Editing a nanobody against a Lactococcus arsenate reductase family protein

A helical tyrosine, surrounded by nanobody side chains and backbone, marks the modelled binding site on this arsenate reductase family protein from Lactococcus.

Target: MIDIYYRNGCTSSKKVLEYFERYGIAYHTHQVKQMTREKIYRALYLTDNGFDDLIKHNGNEQNEYHKEALNNMTVSSAIHYLQLHTEMIKTPIVISESQLLVGYNEEEIRQFIPRVKRSFIE

Starting nanobody: QLQLVESGGGLVQAGGSLRLSCTASGSTFLIGWFRQGPGKEREFVAYIVISEGITYYADSVKGRFTISRDNAKNTLYLQMNSLKSEDTAVYYCAAFDSPGARRRVWGKGTRVTVSS

Backbone model:
Amino acid sequence: MIDIYYRNGCTSSKKVLEYFERYGIAYHTHQVKQMTREKIYRALYLTDNGFDDLIKHNGNEQNEYHKEALNNMTVSSAIHYLQLHTEMIKTPIVISESQLLVGYNEEEIRQFIPRVKRSFIE
Amino acid sequence: QLQLVESGGGLVQAGGSLRLSCTASGSTFLIGWFRQGPGKEREFVAYIVISEGITYYADSVKGRFTISRDNAKNTLYLQMNSLKSEDTAVYYCAAFDSPGARRRVWGKGTRVTVSS
Repeated sequence: MIDIYYRNGCTSSKKVLEYFERYGIAYHTHQVKQMTREKIYRALYLTDNGFDDLIKHNGNEQNEYHKEALNNMTVSSAIHYLQLHTEMIKTPIVISESQLLVGYNEEEIRQFIPRVKRSFIE
Repeated sequence: QLQLVESGGGLVQAGGSLRLSCTASGSTFLIGWFRQGPGKEREFVAYIVISEGITYYADSVKGRFTISRDNAKNTLYLQMNSLKSEDTAVYYCAAFDSPGARRRVWGKGTRVTVSS
């Protein structure tokens, strides 16, 4: 089961959805504000760099403040903070049982194509 | 720097049991197991959210594997029962550093081979 957490008006979310439709990949969509604590924990565990992989980065002072705040929180508090401030979450979040993609990445999105179909996409 | 040391891998017959251990050199909060079988991609097995005591399992191992933790020894366990040939893999312990879950640390892995 592949879940896609998206935001209305997000170009990267549209690109991922178009890719999945083009290659016939089954998925369920959810708005990012519907992301549960369980899904945030699962996404977090599948990251390489923790919360930094899940949040937006644009270099402004506000985003650096949020990153610093998260660094000083417990995981439980940080997840609650993200649920209150879903605008901080980078979209789309594409998540399966063992795979994660945050945002659109042409190379990494291929991980969701069944192994047989991958050889036809070269 | 956090270090993770796995142990308990080995050869076991199908239907058998094995317990893996992972000892952490420092604080962890989200710790668990991945595995990578021959010719396969690394996949999630199980993890525990230490602060909440909540466990999560991959569907392929649910009901057969149990993750647990001994906080006094800073050690994570994976009890593997009813082992199948498809459970053959290198099992990796993985955890996030405290504070704030900034970087995932991997152990070197322990090999489990399930023979028929």

That residue is target Tyr45. Numbering runs sequentially along each chain, not by an antibody scheme. All structures here are computational predictions, and every outcome is calculated from their interfaces rather than measured. Each mutant is built on and compared with the incumbent, the best binder so far, and its edits are kept only if it takes over.

What do Ile31Trp, Val49Tyr, Tyr56Thr and Ala94Tyr do together?

Result: A large predicted loss. Binder Ile31 and Ala94 originally graze target Tyr45, while Val49 and Tyr56 rest against target Tyr41 and Glu38, respectively. The mutant cannot be placed reliably, perhaps because the enlarged side chains crowd the helix.

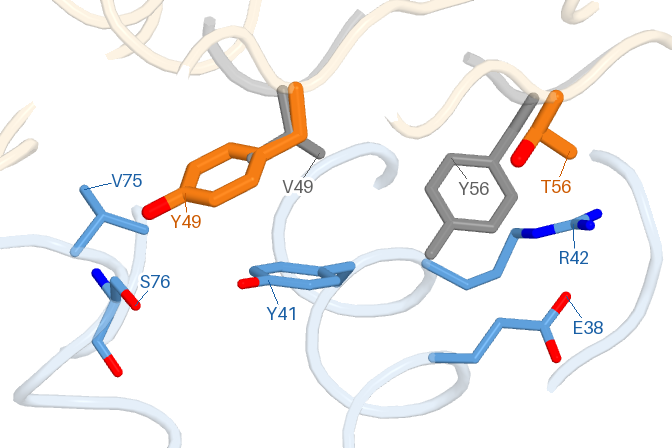
Val49Tyr and Tyr56Thr near target Glu38 and Tyr41, with old side chains gray, new ones orange and target residues blue. Each close-up shows one of several predicted models, with close polar atoms joined by dashes; a bond that most other predictions lack is treated as absent in the text.

How do Phe29Leu, Tyr47Phe, Tyr56Phe and Phe96Tyr fare?

Result: This mutant is expected to be a weaker binder. The edited positions keep their packing, and binder Tyr96 adds hydrogen bonds. Removing the hydroxyl of binder Tyr47, however, removes its bond to the backbone of target Arg42, a plausible contributor.

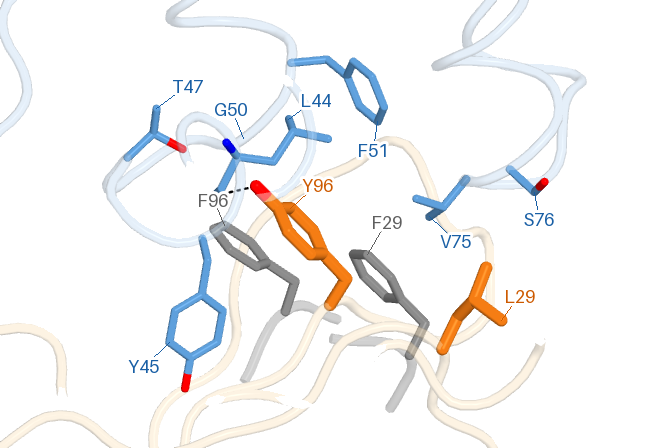
Phe96Tyr and Phe29Leu with target Leu44, Gly50 and Val75.

What follows from Ile31Met, Phe96Tyr, Gly100Ser and Arg103Ala?

Result: Predicted binding is about the same. Binder Tyr96 retains the phenylalanine's packing and hydrogen-bonds to the target backbone at Leu44, Thr47 and Gly50, while the other edited positions stay peripheral. The new bonds may only repay the cost of displacing water.

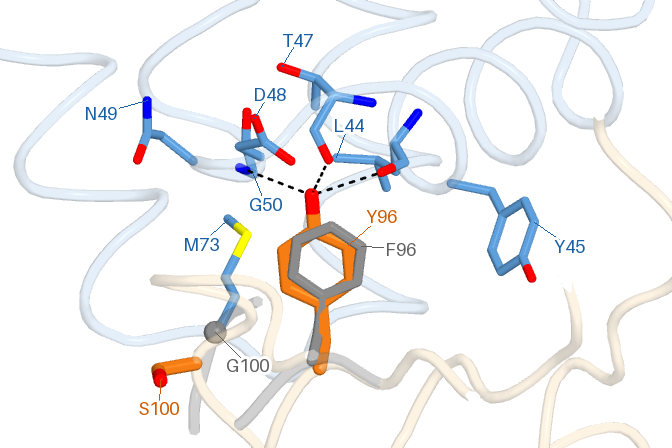
Phe96Tyr and Gly100Ser with target Leu44, Thr47, Gly50 and Met73.

What about Gly100Lys with Arg104Asp?

Result: The pair is predicted to impair binding severely, leaving no dependable model of the complex. Binder Gly100 only brushes the target, but Arg104 forms a salt bridge with target Asp48 and bonds to nearby backbone. An aspartate there would probably repel that acid.

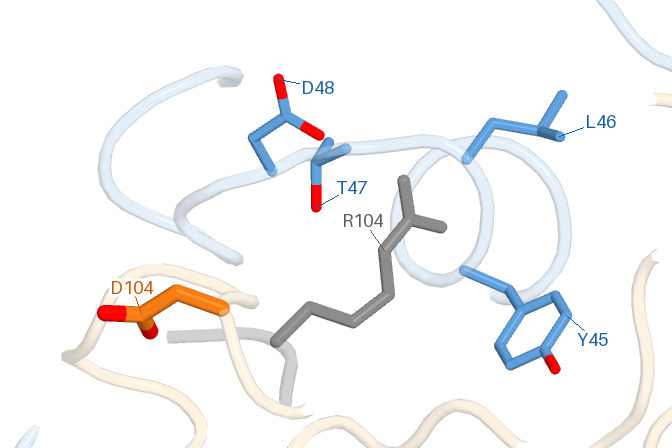
Arg104Asp, laid onto the earlier design's pose, with target Tyr45, Thr47 and Asp48.

How does the binder respond to Leu30Gly, Ile31Val, Tyr56Ile and Ala94Gln?

Result: It is expected to bind far more weakly, and its placement becomes uncertain. Glycine removes the side chain that binder Leu30 lays against target Leu44 and Tyr45, and glutamine may crowd the latter. No single edit can be blamed.

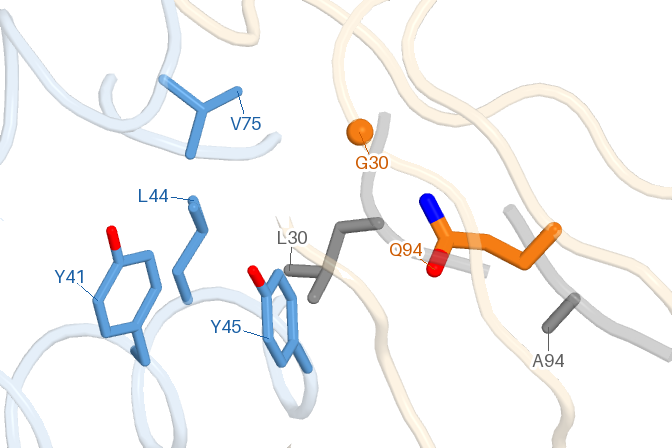
Leu30Gly and Ala94Gln with target Leu44 and Tyr45.

Does Arg102Lys change anything?

Result: Predicted binding holds steady. The binder's arginine skims target Asn49, Gly50 and Asn71, and lysine skims only Asn49. The charge is conserved, and little contact is at stake.

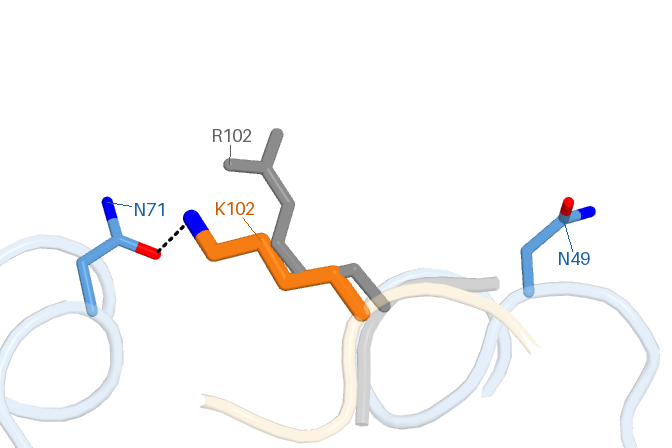
Arg102Lys with target Asn49 and Asn71.

What happens with Phe96Tyr and Arg103Leu?

Result: No appreciable change is predicted. The hydroxyl of binder Tyr96 again reaches the target backbone without evident benefit. Leucine at 103, like the arginine it replaces, makes only glancing contact with target Asp48.

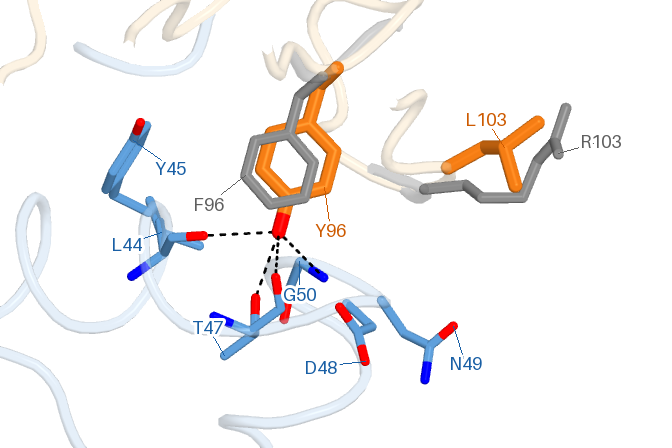
Phe96Tyr and Arg103Leu with target Leu44, Thr47, Asp48 and Gly50.

What does Pro99Arg do?

Result: The mutant is expected to bind about as well as the incumbent. Proline has no lasting contact, and arginine just reaches target Met73 and Thr74. A new salt bridge from binder Arg42 to target Asp48 brings no net advantage.

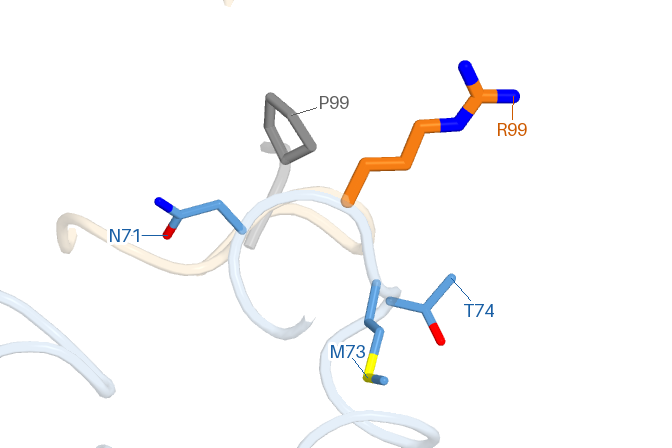
Pro99Arg with target Asn71, Met73 and Thr74.

How do Glu52Asp and Phe96Tyr perform?

Result: They are predicted to diminish binding. Binder Asp52 keeps the salt bridge to target Arg37 but loses glutamate's hydrogen bond and packing with target Tyr41. Since Phe96Tyr also appears in neutral mutants, the shorter acid is the likelier cause.

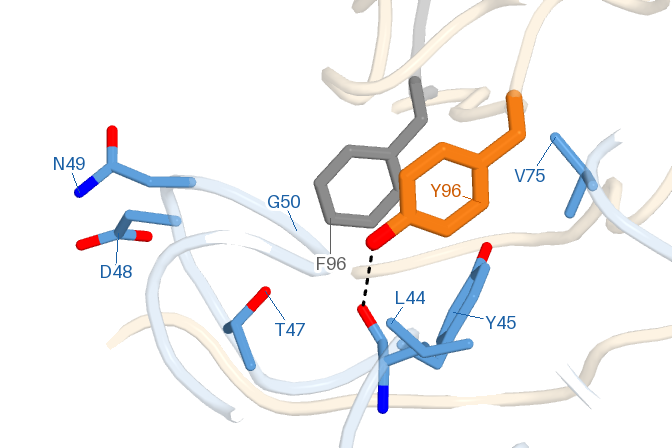
Phe96Tyr with target Leu44, Tyr45 and Gly50.

What comes of Phe96Ile with Arg102Tyr?

Result: A predicted gain, and both edits enter the incumbent. Where arginine hardly engaged, binder Tyr102 lies against target Phe51, Thr74 and Val75 and hydrogen-bonds to the backbone of target Leu70 and Met73. Binder Ile96 keeps contact with target Leu44 and trades Gly50 for Tyr45. Engaging the largely nonpolar patch around target Phe51 probably helps, though the edits are not separated.

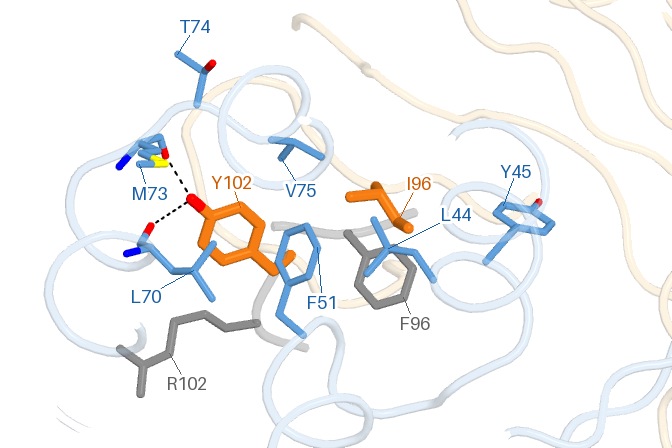
Arg102Tyr and Phe96Ile with target Leu44, Phe51, Met73 and Val75.

What is the effect of Asp97Ala?

Result: It is predicted to improve binding and is carried forward. Binder Asp97 only grazes target Val75, and alanine has no steady partner, so contacts do not explain the gain. Removing a charge near a nonpolar surface may help.

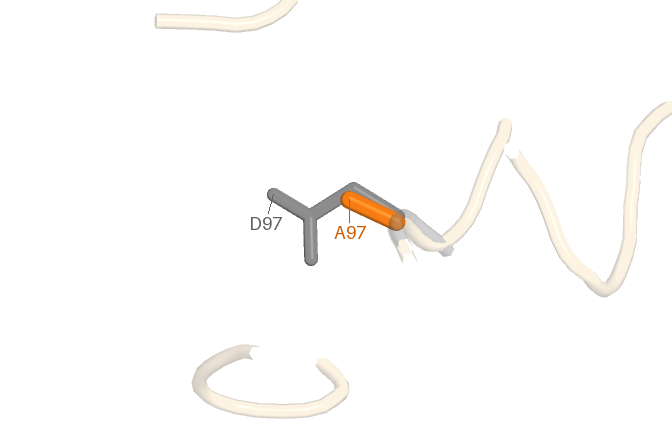
Asp97Ala, with no target residue close enough to draw.

How about Pro99Asp and Gly100Asp?

Result: Predicted binding stays level. Both binder positions begin with little or no contact, and the aspartates merely brush target Val75. Elsewhere, contacts are both gained and lost.

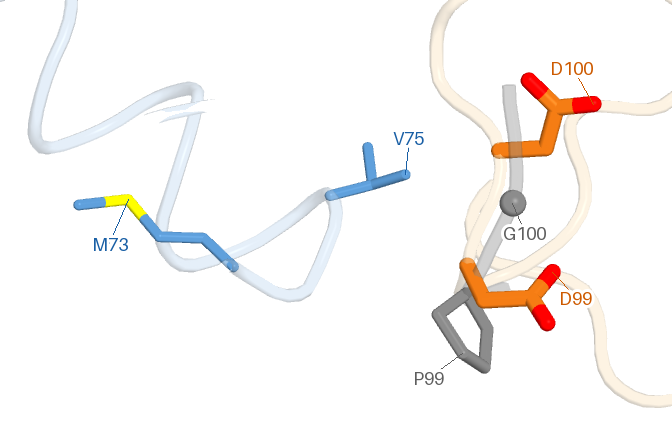
Gly100Asp and Pro99Asp with target Met73 and Val75.

What does Tyr102Lys do?

Result: This mutant is expected to be a much weaker binder. The tyrosine's packing against target Phe51, Asn71 and Val75 disappears, along with its bonds to the backbone. Lysine instead hovers by the target loop around Asp48, apparently leaving the patch vacant in this mutant.

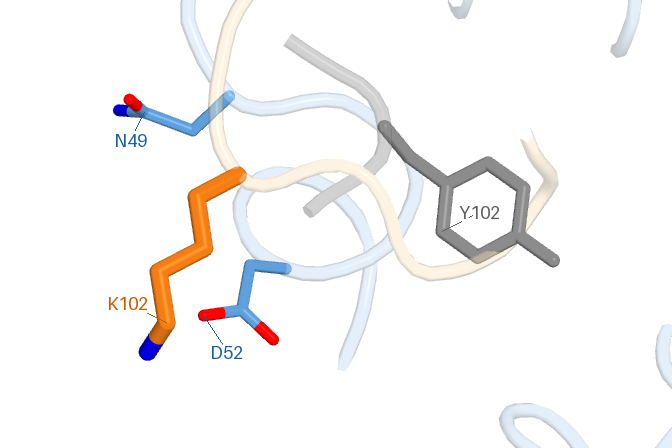
Tyr102Lys with target Asn49 and Asp52, the old binder laid onto the new pose.

And Gly100Asp alone?

Result: The edit is predicted to be neutral. Binder Gly100 scarcely meets target Asn71, and aspartate finds no stable contact, consistent with a position at the rim.

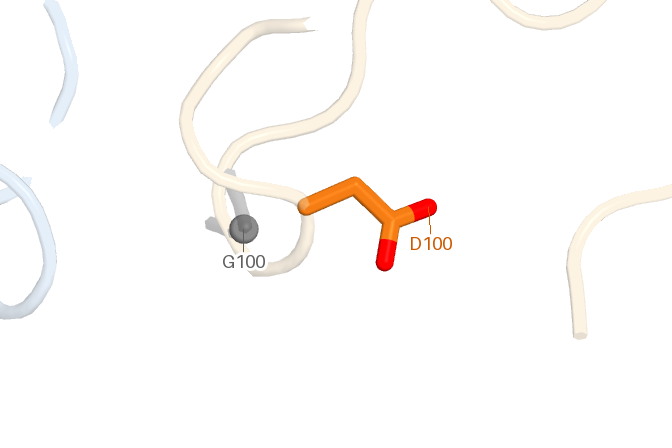
Gly100Asp, with no target residue near enough to show.

What happens when Ile50Val, Ile96Val, Pro99Asp and Tyr102Lys are combined?

Result: They are predicted to boost binding, and this mutant becomes the incumbent. Binder Lys102 now takes over the tyrosine's role, lying along target Phe51, Met73, Thr74 and Val75 and bonding to the backbone of target Asn71 and Met73. Its hydrocarbon stem and amine tip suit that job. Binder Val96 touches target Leu44 more lightly than isoleucine did, Asp99 grazes target Val75, and position 50 stays out of contact. The smaller valine or the new acid may help lysine settle, but neither is isolated.

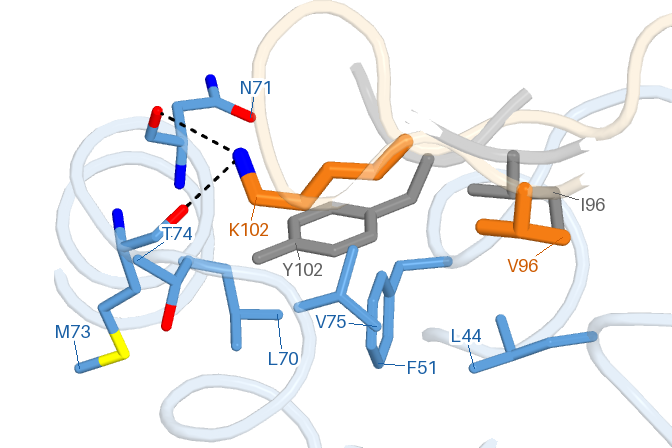
Tyr102Lys and Ile96Val with target Leu44, Phe51, Asn71, Met73 and Val75.

How do Tyr47Pro and Ser98Met fare?

Result: Predicted binding falls sharply. Binder Tyr47 spans target Tyr41, Arg42 and Tyr45 and hydrogen-bonds to that arginine, whereas proline reaches only Tyr45. Binder Met98 preserves serine's backbone bond to target Val75, which points toward the lost ring as the cause.

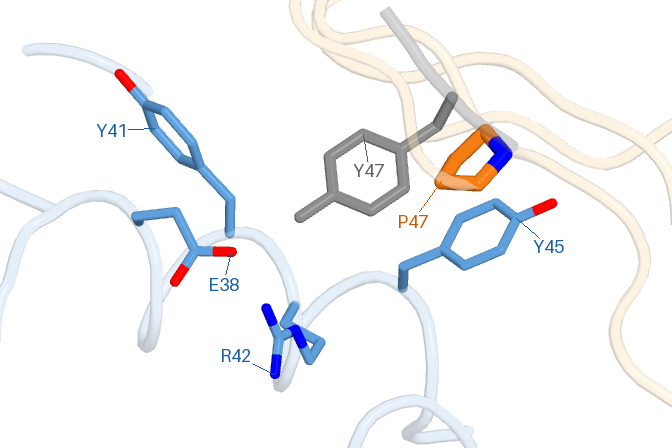
Tyr47Pro with target Tyr41, Arg42 and Tyr45.

What do Gly32Ala and Ser98Gly bring?

Result: A large predicted loss. Binder position 98 lets go of target Val75, perhaps because glycine loosens the loop. Binder position 32 still only skims target Tyr45, but the backbone bonds from binder Trp33 and Ala46 to that tyrosine vanish, suggesting that even a methyl group may disturb the fit.

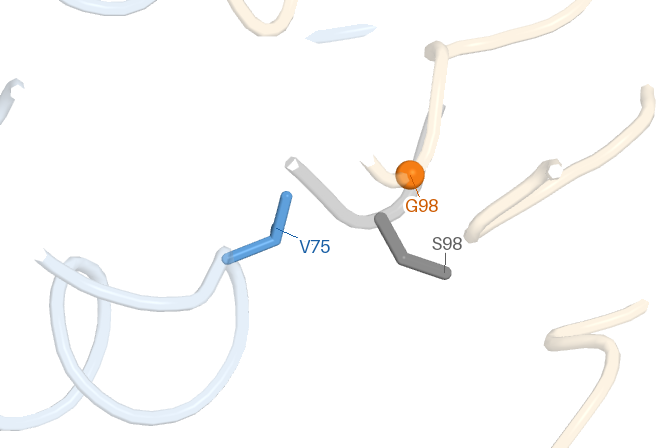
Ser98Gly with target Val75.

What about Gly32Arg with Tyr47Ser?

Result: Binding is predicted to be greatly impaired, and no trustworthy arrangement emerges. Arginine plausibly crowds target Tyr45 where glycine left room, while serine is too small to cover the helix as binder Tyr47 does.

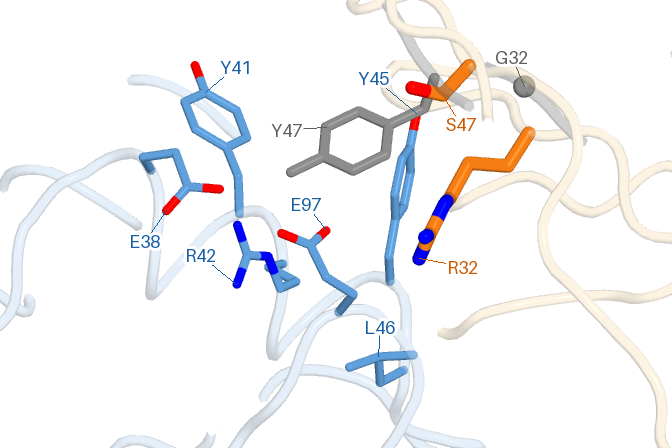
Tyr47Ser and Gly32Arg with target Tyr41, Arg42 and Tyr45.

What follows from Gly32Tyr, Tyr47Trp, Glu52Leu and Ser98Leu?

Result: A far weaker binder is expected. Without a reliable complex, the reasons are conjecture: bigger rings may not fit around target Tyr45, and leucine cannot reproduce the polar bonds from binder Glu52 to target Arg37 and Tyr41.

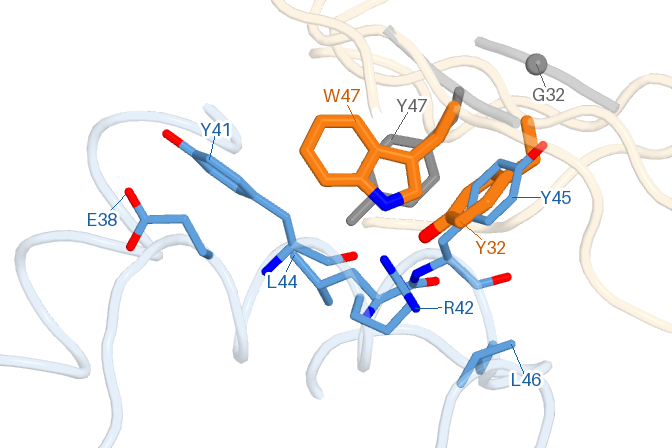
Tyr47Trp and Gly32Tyr, laid onto the earlier design's pose, with target Tyr41, Arg42 and Tyr45.

The best design overall carries Ile50Val, Phe96Val, Asp97Ala, Pro99Asp and Arg102Lys. Its interface is confidently modelled, and it is predicted to bind far better than the starting nanobody.

Final nanobody: QLQLVESGGGLVQAGGSLRLSCTASGSTFLIGWFRQGPGKEREFVAYIVVSEGITYYADSVKGRFTISRDNAKNTLYLQMNSLKSEDTAVYYCAAVASDGAKRRVWGKGTRVTVSS

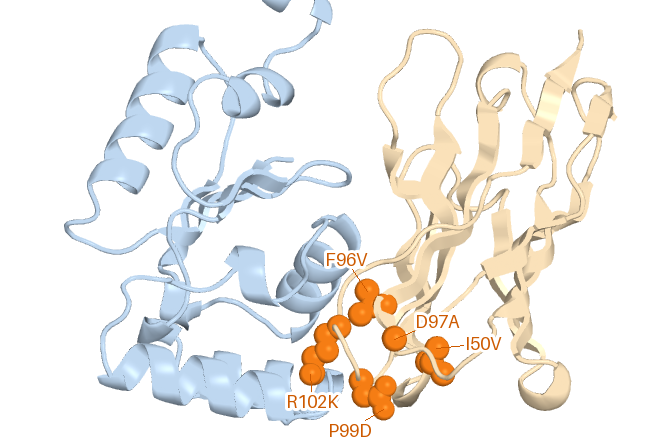
The final complex, with the target pale blue, the binder pale orange and side chains that differ from the start as orange spheres.

The predictions favor a binder that encloses target Tyr45 with nonpolar and aromatic side chains, here Leu30, Phe34, Phe44 and Tyr47, while staying small at 32 and 94. Around this core, they favor long charged residues: binder Glu52 for target Arg37 and Tyr41, and binder Arg104 for target Asp48. The target patch around Phe51 and Val75 suits a residue at binder position 102 that both packs and donates hydrogen bonds, either tyrosine or, with suitable accompanying edits, lysine. Alanine is preferred to aspartate at 97, and a branched aliphatic residue at 96 accompanies the gains.

Binder positions 99, 100 and 103 appear tolerant, and extra hydrogen bonds from 96 offer no evident advantage. The predictions, mostly from combined edits, argue against crowding target Tyr45 and, in the binder, against replacing Tyr47, shortening Glu52, putting glycine at 30 or 98, or reversing the charge at 104.